Side-chain changes in a minibinder against a putative NAD(P)H nitroreductase

This site on a putative NAD(P)H nitroreductase from Acetobacteraceae confronts a binder with both kinds of charge and with nonpolar surface in between. One target helix carries the basic Lys81, Arg82 and Arg85 alongside Gly77 and Leu78, while the preceding loop holds the acidic Asp71 and Glu73, followed by Pro75. A further stretch, from Ile132 to Ala137, offers hydrophobic side chains and backbone hydrogen-bonding groups.

Target sequence: MMNTLDALLSRASASVLQDPAPEGEALRQILETGLRAPDHGHLRPWQFILIRGEARARWAEAVVAATLARDPETPPGLLQKRRTRINGVPLIVALGVRVKAGKIPEVEQLLSAGAAAMNMLNAAHALGFGGIWVTGANAYDPALVTALGLAPEDRLAGFLYLGTPAEPRPTPRRPALDEHLSEWTGVPAPA

Starting binder, 64 residues: GKEELQRIKDEQIDIVLDLDEHYGGGNQPLIKRLVRMLVELDKSSSASDEFIAKFWSIAEEVKQ

Every structure and effect here is computed rather than measured, resting on how a structure prediction model rates the interface. Each mutant is made from and compared with the baseline, the best design up to that point. Initially, the binder's first helix lies against the basic helix and the Ile132 to Ala137 stretch, and its second helix reaches Ala137 and the acidic loop.

(1) D20N is predicted to impair binding. The binder's Asp20, in the first helix, forms a salt bridge with the target's Arg82, rests against Gly136 and hydrogen-bonds to the backbone of Ala137. Asparagine is similar in shape but uncharged, and it only grazes these three residues. The target's Arg85 also shifts from the binder's Glu21 to Asp14 and Leu17. The charge at position 20 appears to matter, and the baseline keeps Asp20.

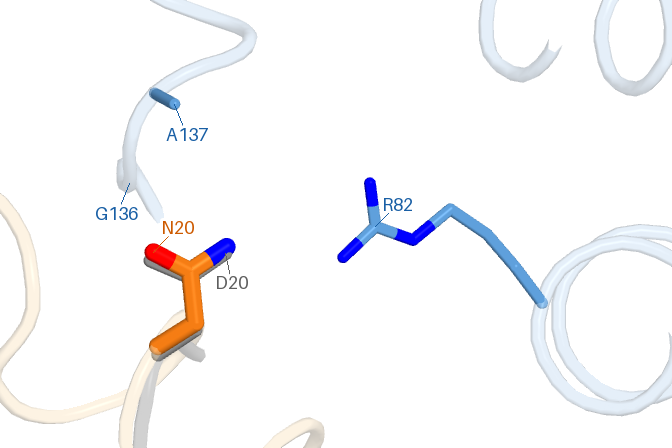
D20N beside target Arg82, Gly136 and Ala137, with the old side chain in gray, the new one in orange and the target's residues in blue. These views use one predicted model apiece and draw its polar contacts as dashes; the text follows the consensus of the predictions, so the two can differ.

(2) With R36F, predicted affinity falls. Arg36, in the binder's second helix, makes salt bridges with both Asp71 and Glu73 of the target, whereas phenylalanine finds no lasting contact. An aromatic ring cannot supply the positive charge that suits this loop, which probably explains the loss. Arg36 stays.

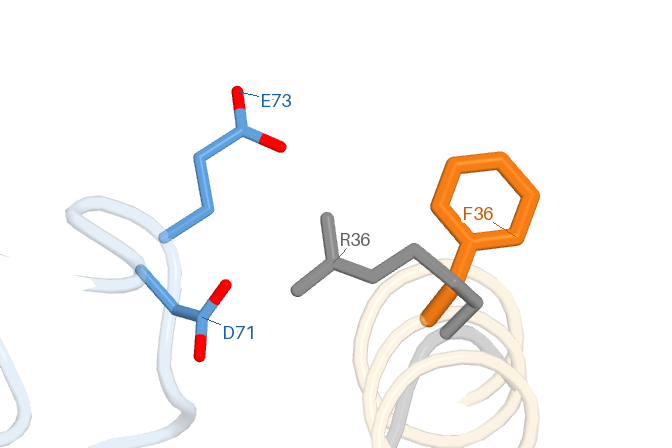
R36F with target Asp71 and Glu73.

(3) S45A leaves predicted affinity essentially unchanged. Position 45 lies in a binder loop, where neither serine nor alanine engages the target, so removing the hydroxyl group costs no interaction. The change is not adopted.

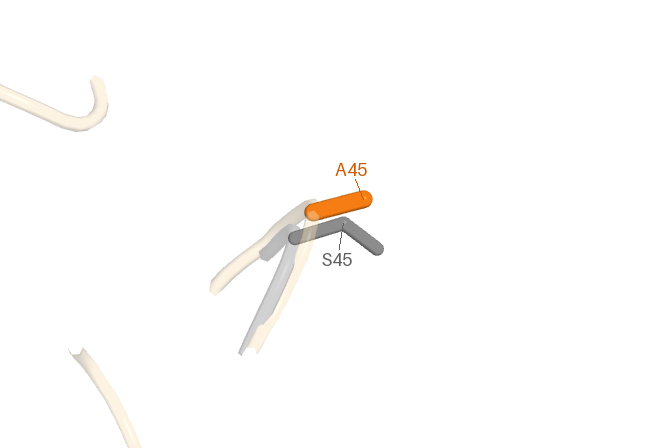
S45A, with no target residue near enough to draw.

(4) D20N/R36E is expected to be a much weaker binder. The model can no longer place it on the target with confidence, so its contacts cannot be described. The pair removes the acid that meets the target's Arg82 and puts an acid where the binder's Arg36 meets Asp71 and Glu73. D20N is unfavorable alone, and disrupting both sets of salt bridges plausibly accounts for the larger drop. Neither change is kept.

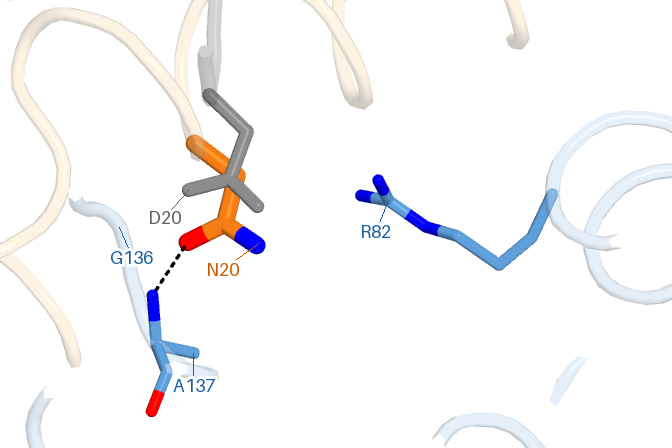
The D20N change of D20N/R36E, with target Arg82, Gly136 and Ala137.

(5) Predicted affinity rises with L17I. Leu17, in the binder's first helix, lies against the target's Leu78, Lys81 and Arg82. Isoleucine keeps the latter two contacts and gives up Leu78, while the binder's Asp10 now touches Lys81. Both side chains are aliphatic and suit the hydrocarbon stems of lysine and arginine, but the contacts do not clearly explain the gain. This mutant becomes the baseline.

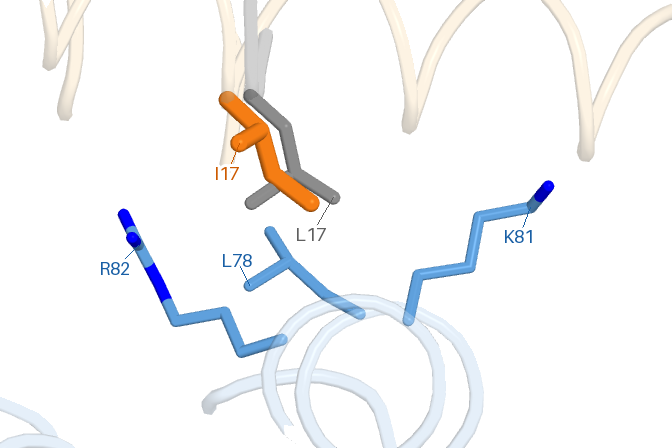
L17I with target Leu78, Lys81 and Arg82.

(6) Q28I is predicted to impair binding severely. Gln28, in the binder's second helix, sits against the target's Ala137, and isoleucine loses that contact. A new backbone hydrogen bond between the binder's Asp20 and the target's Gly136 does not compensate. The shorter, branched side chain may be unable to reach Ala137, although one lost contact hardly explains so large an effect. Gln28 is retained.

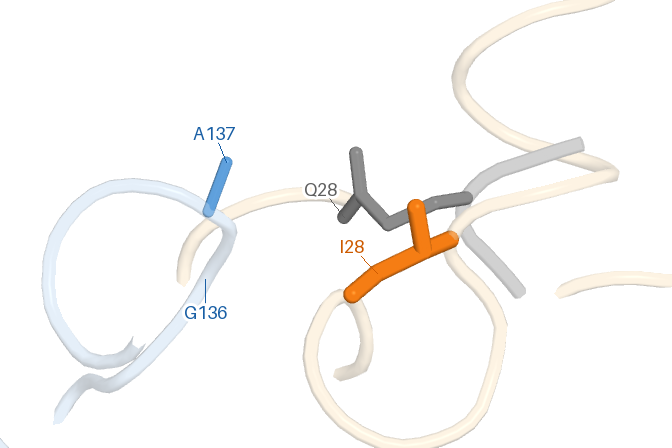
Q28I with target Gly136 and Ala137.

(7) R36E, now made alone, lowers predicted affinity. The binder's salt bridges to the target's Asp71 and Glu73 disappear, and glutamate makes no stable contact in their place. Since neutral phenylalanine is also unfavorable here, the loss of the positive charge is a likely common cause, with no need to invoke repulsion. The baseline is unchanged.

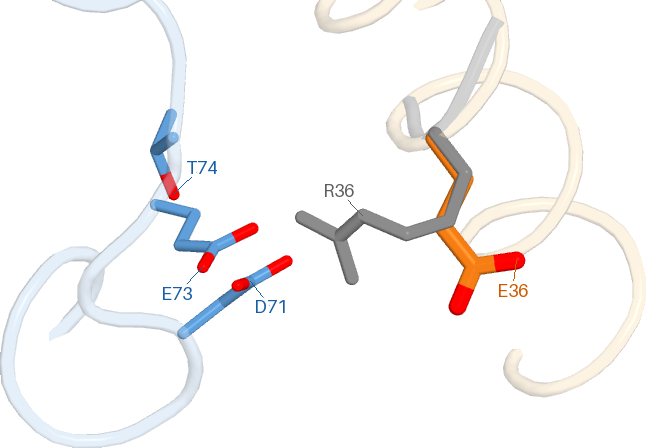
R36E with target Asp71, Glu73 and Thr74.

(8) For E21K/V35L, predicted affinity falls sharply. In the baseline, the binder's Glu21 pairs with the target's Arg85, contacts Val134 and shares a backbone hydrogen bond with Thr135. Lysine preserves the last two interactions but brings a positive charge close to Arg85, which now pairs with the binder's Asp14 and Asp18. The binder's His22 also leaves Ile132, and its Asp10 leaves Lys81. At position 35, in the second helix, both valine and leucine only skim the target. Charge reversal is the likelier cause, but the two changes are not separated, and both are dropped.

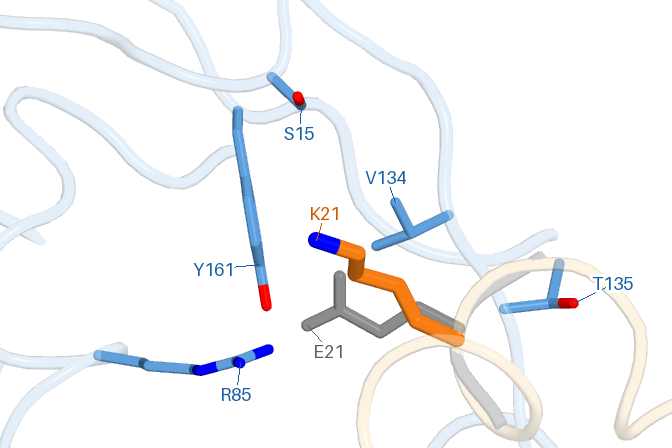
The E21K change of E21K/V35L, with target residues including Arg85, Val134, Thr135 and Tyr161.

(9) E21F is expected to be a far weaker binder. No reliable arrangement of the complex emerges. Phenylalanine might seem suited to the target's Val134, but it adds a bulky ring and removes the acid facing Arg85. Taken with the lysine mutant, this suggests that the position needs a negative charge, and Glu21 remains.

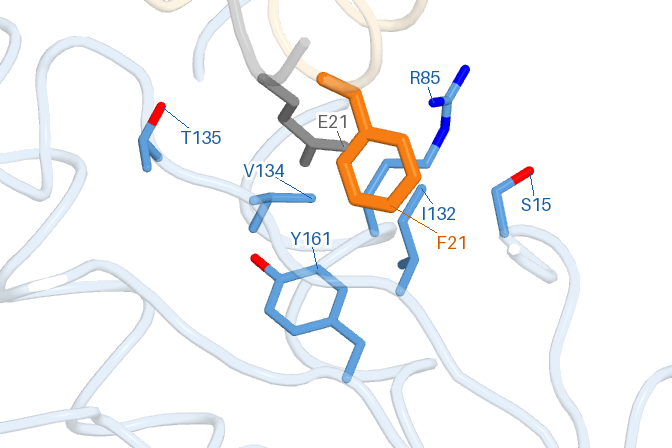
E21F with target residues including Arg85, Ile132, Val134 and Tyr161.

(10) S46Y is predicted to improve binding. Neither the old serine nor the new tyrosine, in a binder loop, makes a persistent contact with the target. An indirect effect on the binder's own structure is possible, but the interface offers no explanation. Tyr46 joins Ile17 in the baseline.

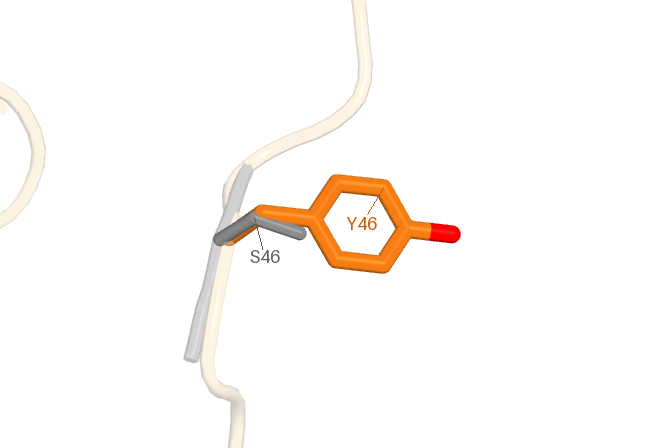
S46Y, with no target residue near enough to draw.

(11) D14A has no appreciable effect on predicted affinity. Asp14, in the binder's first helix, lies against the target's Lys81 and forms a salt bridge with it, while alanine scarcely reaches it. The binder's Asp10 also loses Lys81, and its Val35 gains a contact with Leu78. This salt bridge therefore seems more dispensable than those at positions 20 and 36. With nothing gained, the baseline keeps Asp14.

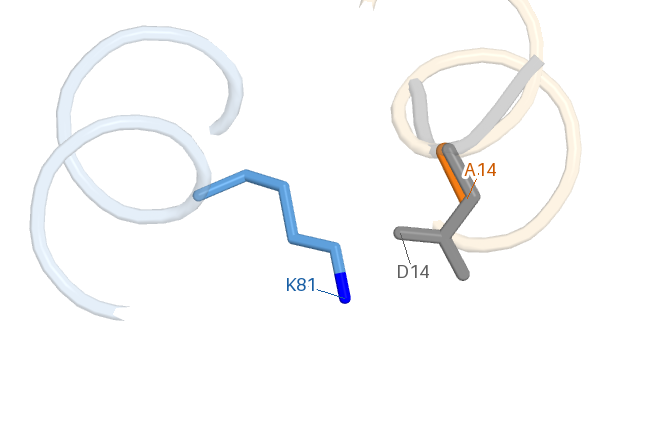
D14A with target Lys81.

(12) I17Y causes a large fall in predicted affinity. Tyrosine retains the isoleucine's contacts with the target's Lys81 and Arg82 and adds Arg85, and the binder's Val39 picks up Glu73. However, the binder's Asp10 and Asp14 no longer lie against Lys81. The ring may be too large for the helices to sit closely together, so touching more residues need not mean a better fit. Ile17 is kept.

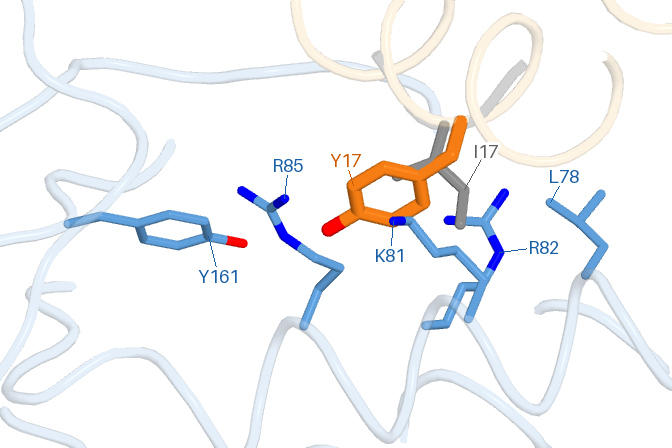
I17Y with target residues including Leu78, Lys81, Arg82 and Arg85.

(13) K32I is predicted to weaken binding considerably. Lys32, in the binder's second helix, only brushes the target's Asp71. Isoleucine makes no regular contact, although the binder's Val39 gains one with Glu73. Lysine may contribute a longer-range attraction to the acidic loop, but the contacts alone do not account for the size of the drop. The change is discarded.

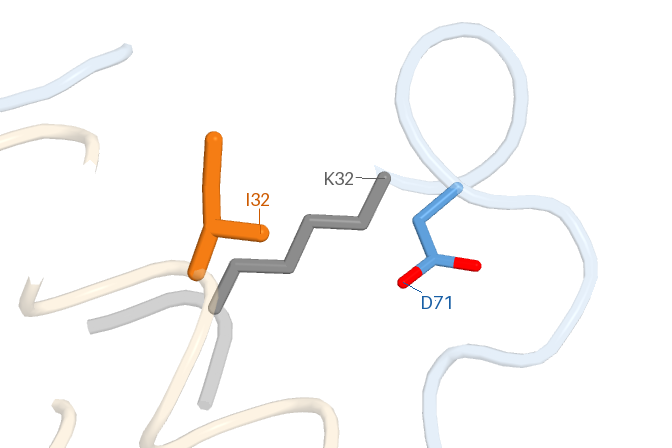
K32I with target Asp71.

(14) Q12F/I17L is expected to be a stronger binder. Both positions are in the binder's first helix, where residue 12 has no settled target contact as either glutamine or phenylalanine. The restored Leu17 keeps the target's Lys81 and trades Arg82 for Leu78 and Arg85. Arg85 leaves the binder's Glu21 to form salt bridges with Asp14 and Asp18, plus a backbone hydrogen bond with Asp14, while Asp10 and Asp14 lose their packing against Lys81. The rearrangement may help, but neither change can be credited alone, especially as isoleucine is favored over leucine in mutant 5. Both enter the baseline.

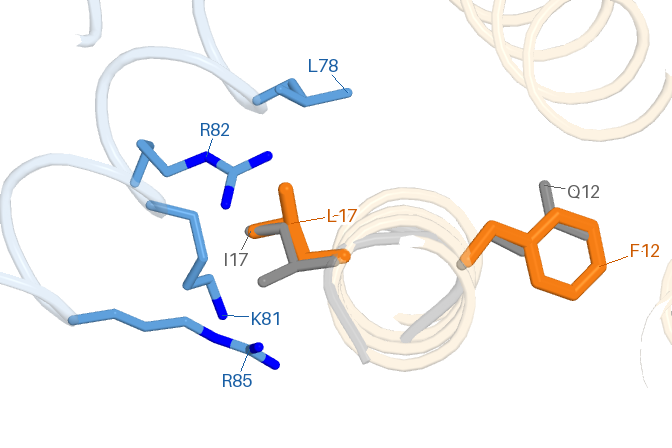
Q12F/I17L with target Leu78, Lys81, Arg82 and Arg85.

(15) With L17N/L38K, predicted affinity falls steeply. The binder's Asn17 still touches the target's Lys81 and hydrogen-bonds to Arg82, but loses Leu78 and Arg85. In the second helix, Leu38 lightly touches the target's Pro75 and Leu78, and lysine grazes only Pro75. Arg85 returns from the binder's Asp14 and Asp18 to Glu21, and the binder's Val16 meets Leu78. Replacing two leucines with polar residues near Leu78 plausibly costs hydrophobic packing, though their shares are unknown. Neither is carried forward.

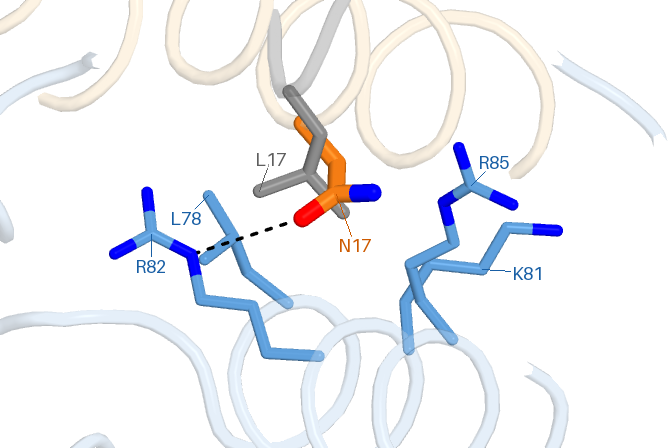
The L17N change of L17N/L38K, with target Leu78, Lys81, Arg82 and Arg85.

The best design overall is mutant 14. With Leu17 restored, it differs from the start only by Q12F/S46Y. Its interface is modelled with confidence and its predicted affinity is far higher, even though neither new side chain steadily contacts the target.

Final binder: GKEELQRIKDEFIDIVLDLDEHYGGGNQPLIKRLVRMLVELDKSSYASDEFIAKFWSIAEEVKQ

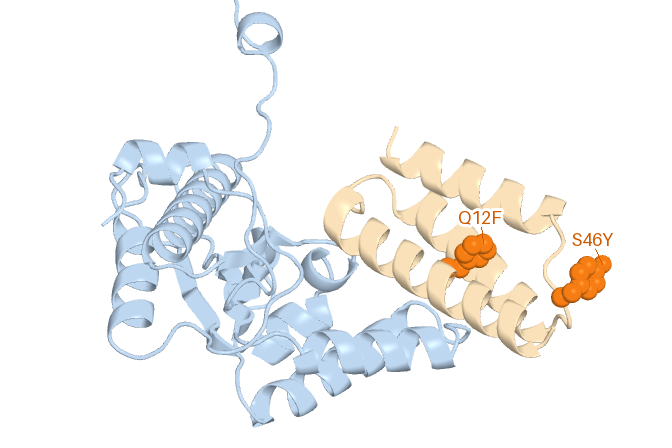
The final complex, with the target in pale blue, the binder in pale orange and the side chains that differ from the start as orange spheres.

The predictions favor a binder that presents acids to the target's basic helix and bases to its acidic loop. Asp20 pairs with the target's Arg82 and the Ala137 backbone. Glu21, in the final model, also pairs with Arg82 and contacts Val134, Thr135 and Tyr161. Asp14 and Asp18 engage Arg85, although an earlier baseline tolerates alanine at 14. At the acidic loop, the predictions favor Arg36 facing Asp71 and Glu73, with Lys32 nearby.

Between these charges, they favor a medium-sized aliphatic residue, leucine or isoleucine, at binder position 17, and glutamine at 28 against the target's Ala137. The binder's Ile13, His22 and Val39 add packing but are untested, and the aromatic residues at 12 and 46 accompany gains without a clear mechanism. The models disfavor removing the charge at 20, 21, 32 or 36, placing tyrosine at 17 or isoleucine at 28, and making 17 and 38 polar together.